The starting design is an antibody Fv modelled against EutS, a bacterial microcompartment shell protein.

Target sequence: MNKERIIQEFVPGKQVTLAHLIAHPGEELAKKIGVPDAGAIGIMTLTPGETAMIAGDLAMKAADVHIGFLDRFSGALVIYGTVGAVEEALLQTVSGLGRLLNFTLCELTKS

Starting design: VH: QVQLKQSGPGLVQPSQSLSITCTVSGFSLTNYDVHWVRQSPGKGLEWLGVIWSNGNTDYNTPFTSRLSINKDNSKSQVFFKMNSLQSNDTAIYYCARTLGRFFDYLDYWGQGTLVTVSA VL: DILLTQSPVILSVSPGERVSFSCRASQSVDIILHWYQQRTNGSPRLLIKYILLPESGIPSRFSGSGSGTDFTLSINSVESEDIADYYCQQTDTLPFTFGAGTKLELK

Co-folded model of the target and the binder:
Amino acid sequence: MNKERIIQEFVPGKQVTLAHLIAHPGEELAKKIGVPDAGAIGIMTLTPGETAMIAGDLAMKAADVHIGFLDRFSGALVIYGTVGAVEEALLQTVSGLGRLLNFTLCELTKS
Amino acid sequence: QVQLKQSGPGLVQPSQSLSITCTVSGFSLTNYDVHWVRQSPGKGLEWLGVIWSNGNTDYNTPFTSRLSINKDNSKSQVFFKMNSLQSNDTAIYYCARTLGRFFDYLDYWGQGTLVTVSA
Amino acid sequence: DILLTQSPVILSVSPGERVSFSCRASQSVDIILHWYQQRTNGSPRLLIKYILLPESGIPSRFSGSGSGTDFTLSINSVESEDIADYYCQQTDTLPFTFGAGTKLELK
Repeated sequence: MNKERIIQEFVPGKQVTLAHLIAHPGEELAKKIGVPDAGAIGIMTLTPGETAMIAGDLAMKAADVHIGFLDRFSGALVIYGTVGAVEEALLQTVSGLGRLLNFTLCELTKS
Repeated sequence: QVQLKQSGPGLVQPSQSLSITCTVSGFSLTNYDVHWVRQSPGKGLEWLGVIWSNGNTDYNTPFTSRLSINKDNSKSQVFFKMNSLQSNDTAIYYCARTLGRFFDYLDYWGQGTLVTVSA
Repeated sequence: DILLTQSPVILSVSPGERVSFSCRASQSVDIILHWYQQRTNGSPRLLIKYILLPESGIPSRFSGSGSGTDFTLSINSVESEDIADYYCQQTDTLPFTFGAGTKLELK
């Protein structure tokens, strides 16, 4: 059954698998991920993957950030803005997923 | 604050064209998409098409031959034109927005424009 | 086109009762399903996005649930201001489509 994981009706519990802030990313990194030269980049990964749509909505409503990348199939979300805005967006999004959807959360990490 | 204000009501003769202007405020058309939806008394809500923030359009299949959506970003205006109206095109026409190219729910709606196609 | 079937057509309830609105999709729309309220003579108002996420300013008595093809909007204690038509919408696949609506009225 080559699609065994796809055929299963049940997936593991909802969680934020990564929440990370990159302060002052290098120009090369910003170019590679297709975002403007911003003060910070925020990265989240989530399971189930489609919940990245919810995370993106929460992040955009929480602070003055923009979406660089959002993929509901892989569960990846990349945001950018000022350091303060990206940090606030990530914290509020993680908190909101826990409060509204009972996600298992992870701590925000920074580099 | 965010508003979408539509041009006035219309009585339209059969076979004529409908034009509605949606003037937006509180956001930029370069960052938000504008959709058009109509509502008839017996049919409910029907999605007609969208002009994306980048200026590209998509139309619902029944309307592709007679619907044109354009915009002027600097004037904050979206222009809806539909040709060859018939009586079953009588409806309230709405413009509504979505947040950028990644989201698809309609968070703000215009007040609607009642269009009546007389027999 | 993805057909959304809403049931029932009309809900008649007393104030304070719990009520549920059903929306079924002809194929999976994942989580990309939204709910709108429309009062008489008003424009549609976004209530719930992505099945379960309330829009800002929506009272806590409104909630959504479901997945894939079966979706529910609930009001846990109906108030008179909730008298309206309620529509589901899918935006997973173009063309976007709406359900035919459920009318909420008071007994």

Nothing here is measured: the structures are predicted, and each outcome comes from comparing computed assessments of the interface. Binder residues carry H: or L: for the heavy or light chain and are numbered sequentially along it, while unprefixed residues belong to EutS.

In CDR-H3, H:Phe102 and H:Phe103 rest on the strand residues Ile67 and Leu70. H:Leu99 meets Met60, H:Tyr105 hydrogen-bonds to Asp57, and H:Asp107 pairs with Lys61. The light chain covers the helical stretch around Met53 and Ile54 with L:Ile31, L:Ile32, L:Tyr50 and L:Leu53, while L:Leu52 reaches Leu101. Salt bridges join L:Asp30 and L:Asp92 to Arg72, and L:Lys49 to Asp57. Each round makes one replacement in the parent, the best design so far.

## Round 1: L:Leu53

The variant has aspartate in place of L:Leu53, a CDR-L2 residue lying against Ile54. It is predicted to bind far worse, and the parent stays. No reliable pose emerges, but a charge is probably a poor partner for the nonpolar Ile54.

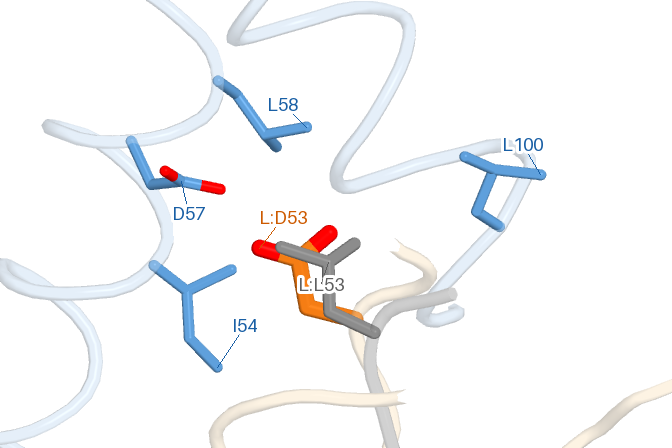
Aspartate (orange) in place of L:Leu53 (gray), with target residues Ile54, Asp57, Leu58 and Leu100 in blue. Each close-up shows one of several predicted models, with close polar atoms joined by dashes; the text follows the consensus of the predictions, so the two can differ.

## Round 2: H:Phe103

Arginine goes in place of H:Phe103, whose ring touches Gly56 and Asp57 on the helix and Ile67 and Leu70 on the strand. Predicted binding is much worse, so phenylalanine remains. The variant's placement is uncertain; a largely nonpolar site between helix and strand plausibly resists a buried charge.

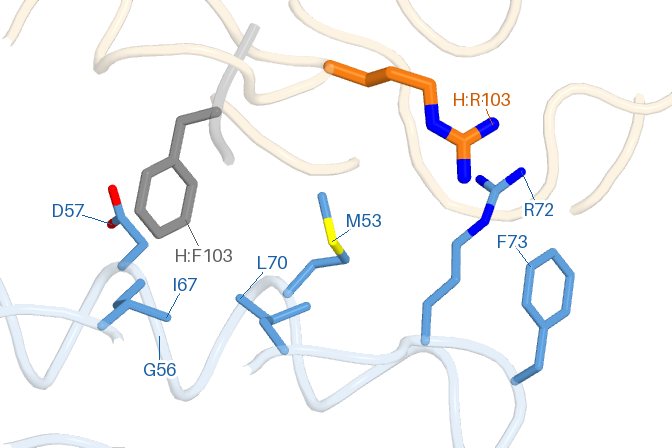
Arginine in place of H:Phe103, overlaid on the parent's pose near Gly56, Asp57, Ile67 and Leu70.

## Round 3: H:Tyr105

This round puts tryptophan in place of H:Tyr105, which leans on Asp57 and hydrogen-bonds to it. The variant is predicted to bind far worse and is dropped. Its contacts cannot be trusted, though the bulkier ring may be unable to present a donor where the tyrosine hydroxyl sits.

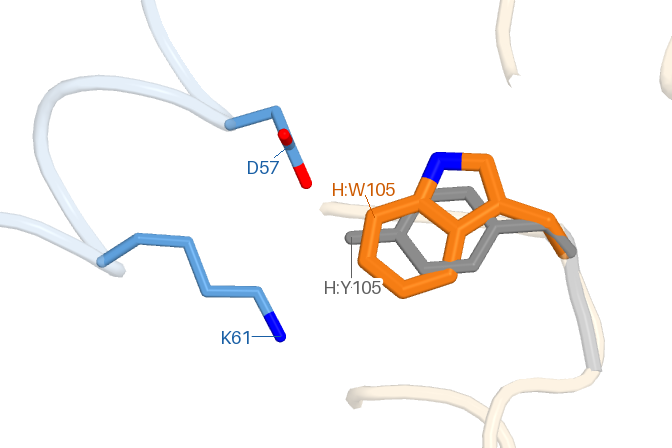
Tryptophan in place of H:Tyr105, overlaid on the parent's pose beside Asp57 and Lys61.

## Round 4: L:Ile31

In CDR-L1, L:Ile31 contacts Glu50 and Ile54. With arginine in its place, the design is predicted to bind much worse, and the parent is kept. The model finds no convincing arrangement. Although arginine could in principle pair with Glu50, a compact nonpolar fit against Ile54 may matter more.

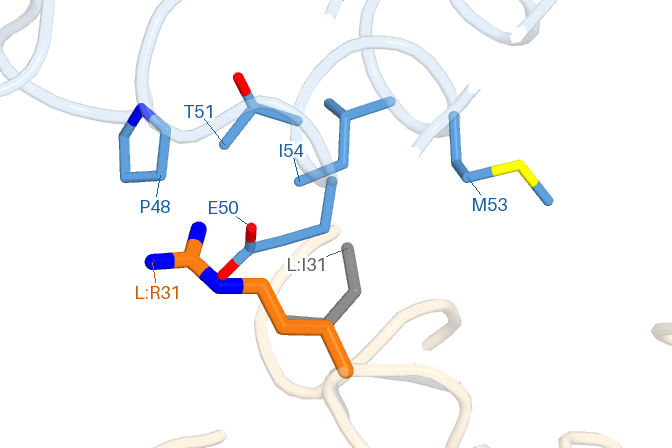
Arginine in place of L:Ile31, superposed on the parent's pose with Glu50, Met53 and Ile54.

## Round 5: H:Phe103

Next comes lysine in place of H:Phe103, the ring spanning Gly56, Asp57, Ile67 and Leu70. This design is predicted to bind far worse and is set aside without a dependable pose. Like arginine, lysine trades an aromatic face for a flexible charged chain, which probably suits the site poorly.

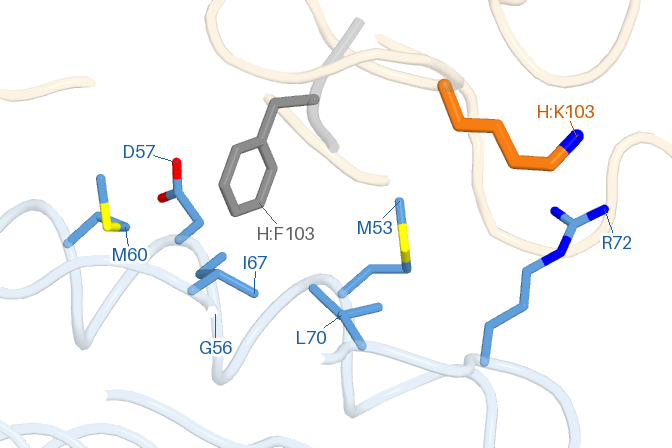
Lysine in place of H:Phe103, superposed on the parent's pose with Gly56, Asp57, Ile67 and Leu70.

## Round 6: L:Ile32

The replacement is phenylalanine in place of L:Ile32, a CDR-L1 residue touching Met53 and Arg72. The variant is predicted to bind far better and becomes the parent.

The ring keeps both contacts and also reaches Glu50. Elsewhere, H:Phe102 picks up Phe69, H:Tyr105 stops leaning on Asp57 but keeps its hydrogen bond, and L:Lys49 is no longer close to the like-charged Lys61. Aromatic rings sit well against methionine and the flat end of arginine, so fuller packing is a likely cause, perhaps helped by those shifts.

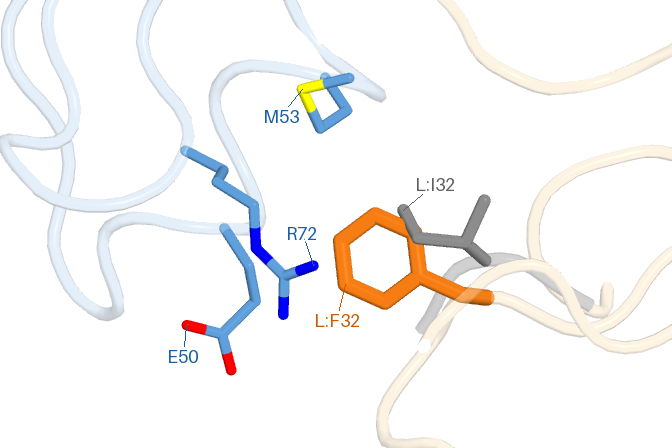
Phenylalanine in place of L:Ile32, with Glu50, Met53 and Arg72.

## Round 7: H:Asp104

Methionine stands in place of H:Asp104, a CDR-H3 residue that only grazes Met53. Binding is predicted to be far worse than for the new parent, so aspartate stays. There is no trustworthy pose, and so slight a contact does not explain the loss. The aspartate may help shape the loop.

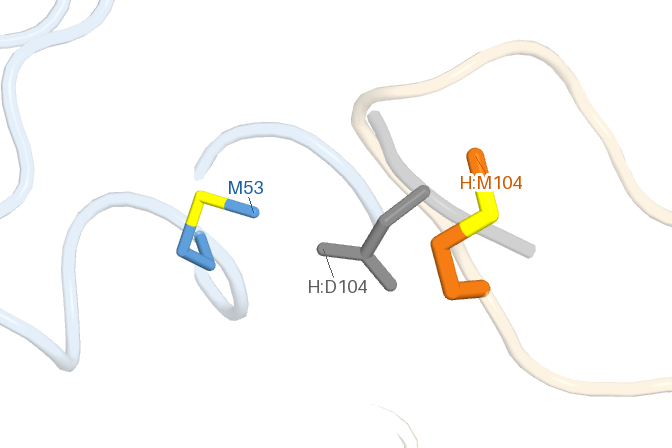
Methionine in place of H:Asp104, beside Met53.

## Round 8: L:Ile31

This variant carries lysine in place of L:Ile31, which rests against Glu50 and Ile54. It is predicted to bind much worse and is discarded. Its position on EutS is unresolved. As with arginine, a possible charge pair with Glu50 seems not to repay the loss of isoleucine's fit.

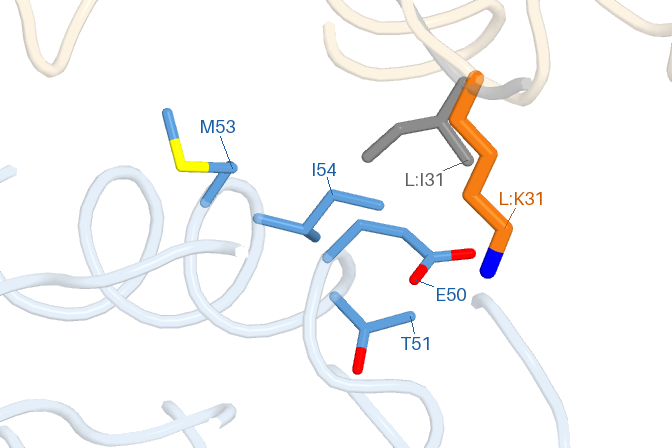
Lysine in place of L:Ile31, overlaid on the parent's pose near Glu50, Thr51, Met53 and Ile54.

## Round 9: H:Tyr105

Histidine goes in place of H:Tyr105, the hydrogen-bond partner of Asp57. The prediction is for far worse binding, and tyrosine is retained.

Histidine still hydrogen-bonds to Asp57, but its surroundings shift. H:Leu99 gains contact with Asp57, L:Leu53 leaves Ile54 and Asp57 for Leu58, and H:Phe102 loses Phe69. Taken with the tryptophan result, this suggests that a donor alone is insufficient and that tyrosine's reach and shape help seat the interface.

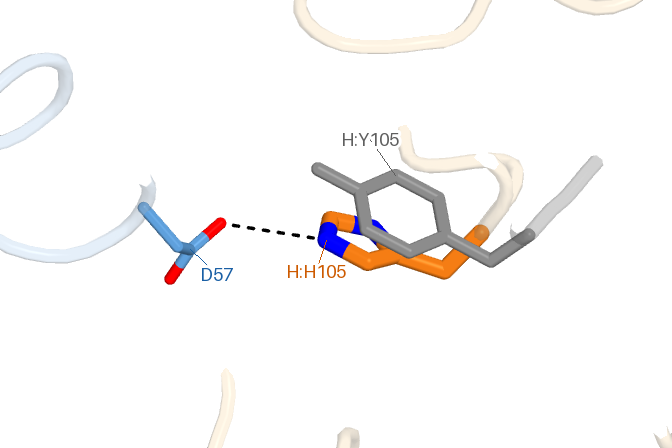
Histidine in place of H:Tyr105, beside Asp57.

## Round 10: L:Ile31

Here the design has tyrosine in place of L:Ile31, the neighbour of Glu50 and Ile54. It is predicted to bind far worse, leaving the parent unchanged. No credible pose is available to inspect. Because tyrosine is neutral, charge cannot explain every loss at this position, and the ring may simply be too large.

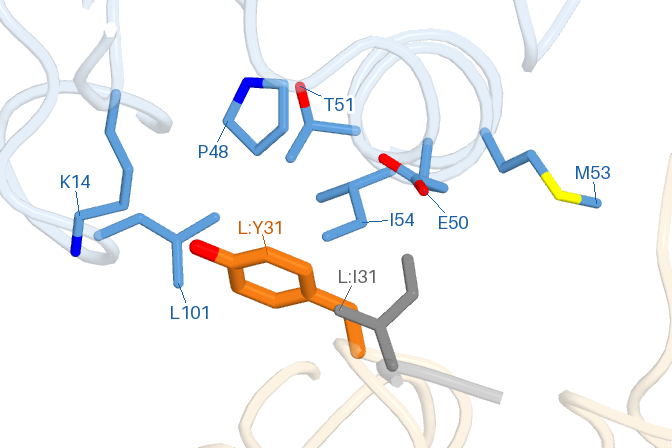
Tyrosine in place of L:Ile31, with target residues including Glu50, Met53 and Ile54.

## Round 11: L:Tyr50

The round tries arginine in place of L:Tyr50, whose ring extends from CDR-L2 over Met53 and Ile54. Much worse binding is predicted, so the replacement is not kept. The complex is too uncertain to read, but these nonpolar helix residues probably prefer a ring to a charged group.

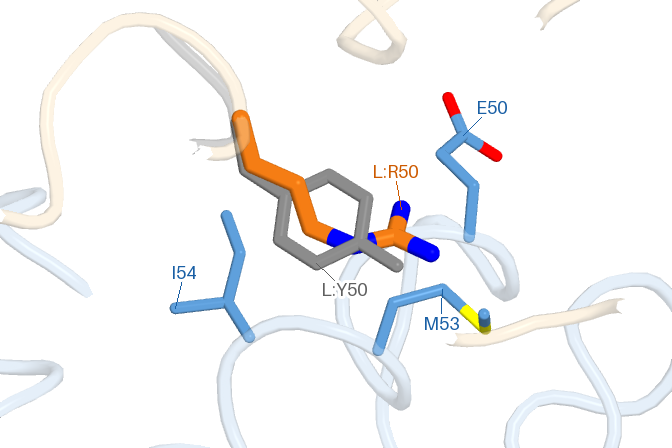
Arginine in place of L:Tyr50, superposed on the parent's pose with Glu50, Met53 and Ile54.

## Round 12: L:Ile31

Valine in place of L:Ile31 trims one carbon from the side chain that meets Glu50 and Ile54. The variant is predicted to bind far worse and is dropped. Without a reliable pose, contacts cannot account for so large an effect. Since smaller, larger and charged residues all lose, the site appears to need isoleucine's particular shape.

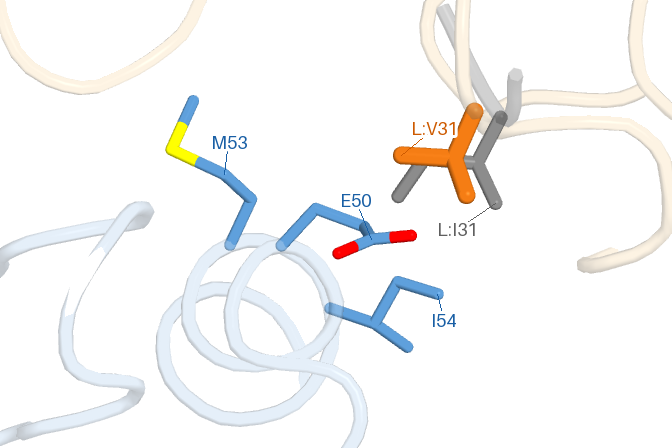
Valine in place of L:Ile31, with Glu50, Met53 and Ile54.

## Round 13: L:Phe32

Tyrosine in place of L:Phe32 adds a hydroxyl to the ring lying among Glu50, Met53 and Arg72. Predicted binding is far worse, and phenylalanine carries on. The model cannot place this variant with confidence. A space that phenylalanine fills better than isoleucine may offer neither room nor a partner for a polar tip.

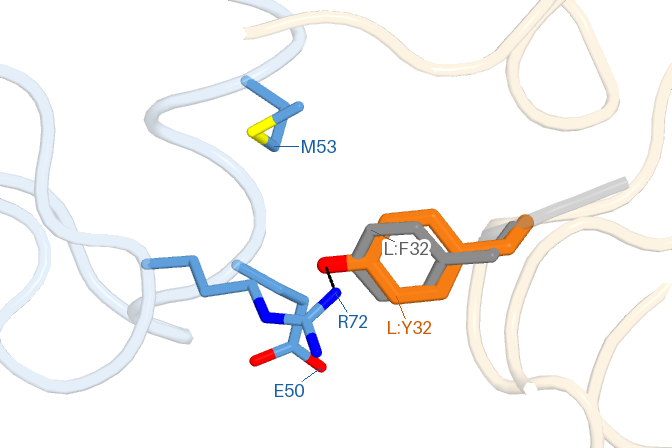
Tyrosine in place of L:Phe32, with Glu50, Met53 and Arg72.

## Round 14: H:Phe103

Lysine in place of H:Phe103 is now tried in the parent carrying L:Phe32, where H:Phe103 touches Met53, Gly56, Asp57, Met60, Ile67 and Leu70. As before, it is predicted to bind far worse and is rejected. The pose is again undetermined, and the light-chain gain apparently cannot make up for losing this central ring.

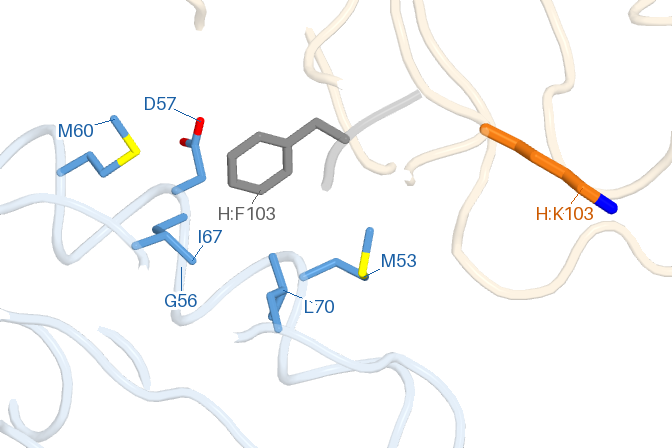
Lysine in place of H:Phe103, overlaid on the parent's pose with Met53, Gly56, Asp57, Met60, Ile67 and Leu70.

## Round 15: H:Phe102

The variant has tryptophan in place of H:Phe102, which lies along Ile67, Phe69 and Leu70. It is predicted to bind better and takes over as the parent.

Tryptophan holds those contacts and adds Gly68. Glycine has no side chain and leaves the strand open to a close approach, so the broader ring probably helps by covering more of this surface.

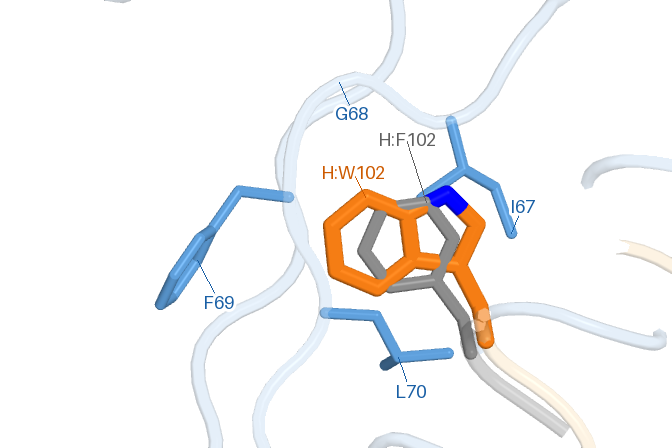
Tryptophan in place of H:Phe102, with Ile67, Gly68, Phe69 and Leu70.

## Round 16: L:Leu52

Tyrosine goes in place of L:Leu52, the CDR-L2 residue touching Leu101. The design is predicted to bind about as well as the parent, which keeps its leucine. Tyrosine also meets Leu101 and gains no new partner, suggesting that either side chain can supply this contact.

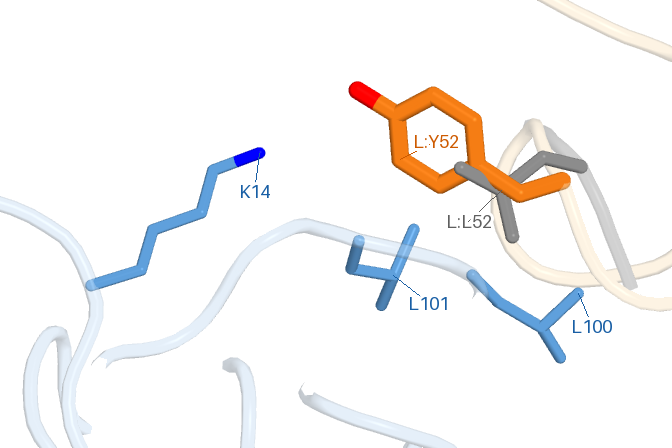
Tyrosine in place of L:Leu52, with Lys14, Leu100 and Leu101.

## Round 17: L:Lys49

This round puts glutamate in place of L:Lys49, a framework residue. The lysine rests on Asp57, forms a salt bridge with it and, in the current parent, lies near the positive Lys61. The variant is predicted to bind better, and the replacement is kept.

Glutamate forms a salt bridge with Lys61 while still touching Asp57, now a like-charged neighbour, and H:Tyr105 settles back against Asp57. Each residue thus brings an attraction and a repulsion, so the contacts alone do not settle why glutamate is preferred. Pairing with Lys61 may be worth more, or the restored tyrosine packing may contribute.

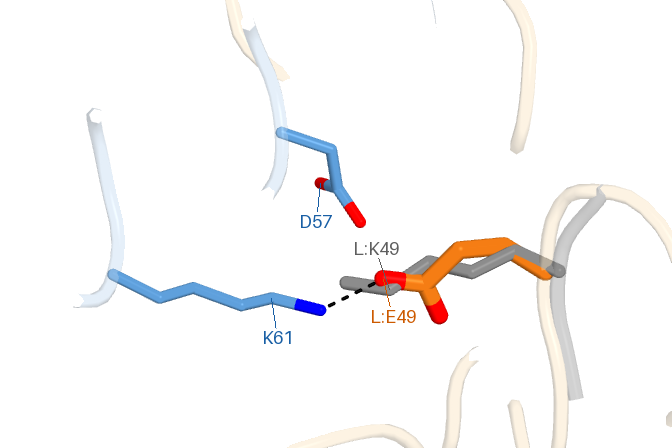
Glutamate in place of L:Lys49, with Asp57 and Lys61.

## The resulting design and what EutS favors

The best design overall has phenylalanine in place of L:Ile32, tryptophan in place of H:Phe102 and glutamate in place of L:Lys49. It is predicted to bind far better than the starting design, and its interface is modelled with confidence.

Final design: VH: QVQLKQSGPGLVQPSQSLSITCTVSGFSLTNYDVHWVRQSPGKGLEWLGVIWSNGNTDYNTPFTSRLSINKDNSKSQVFFKMNSLQSNDTAIYYCARTLGRWFDYLDYWGQGTLVTVSA VL: DILLTQSPVILSVSPGERVSFSCRASQSVDIFLHWYQQRTNGSPRLLIEYILLPESGIPSRFSGSGSGTDFTLSINSVESEDIADYYCQQTDTLPFTFGAGTKLELK

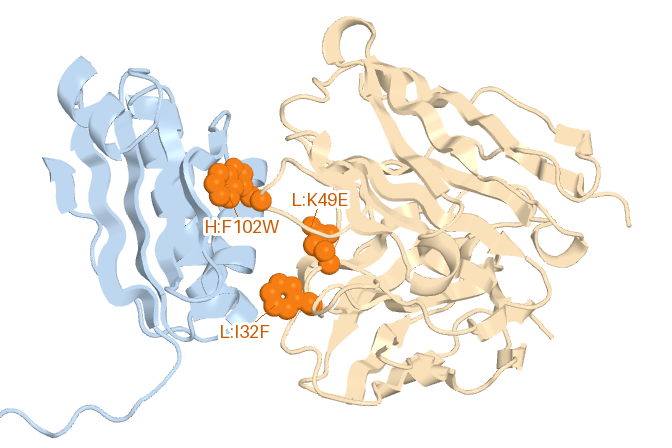
The whole final complex, with EutS in pale blue, the binder in pale orange and the side chains that differ from the start as orange spheres.

The predictions favor aromatic cover over the helix and its neighbouring strand. H:Trp102 lies along Ile67 to Leu70 and hydrogen-bonds to the backbone of Ile67, while H:Phe103 spans that strand and Gly56, Asp57 and Met60. L:Phe32, the largest single gain, fits among Glu50, Met53 and Arg72. Around Met53 and Ile54, the preference is for the uncharged, closely fitting L:Ile31, L:Tyr50 and L:Leu53. Beside Leu101, leucine and tyrosine serve about equally.

Around this core, the favored design offers acidic partners to the target's basic residues: L:Glu49 and L:Glu55 for Lys61, and L:Asp30 and L:Asp92 for Arg72, though of these only position L:49 is tested. Tyrosine is preferred at H:105 for the hydrogen bond to Asp57, and H:Asp104 is worth keeping despite its minimal contact.

The predictions argue against putting charges where nonpolar or aromatic side chains pack, even with an opposite charge nearby. They also disfavor several seemingly mild changes: valine at L:31, tyrosine at L:32, and histidine or tryptophan at H:105.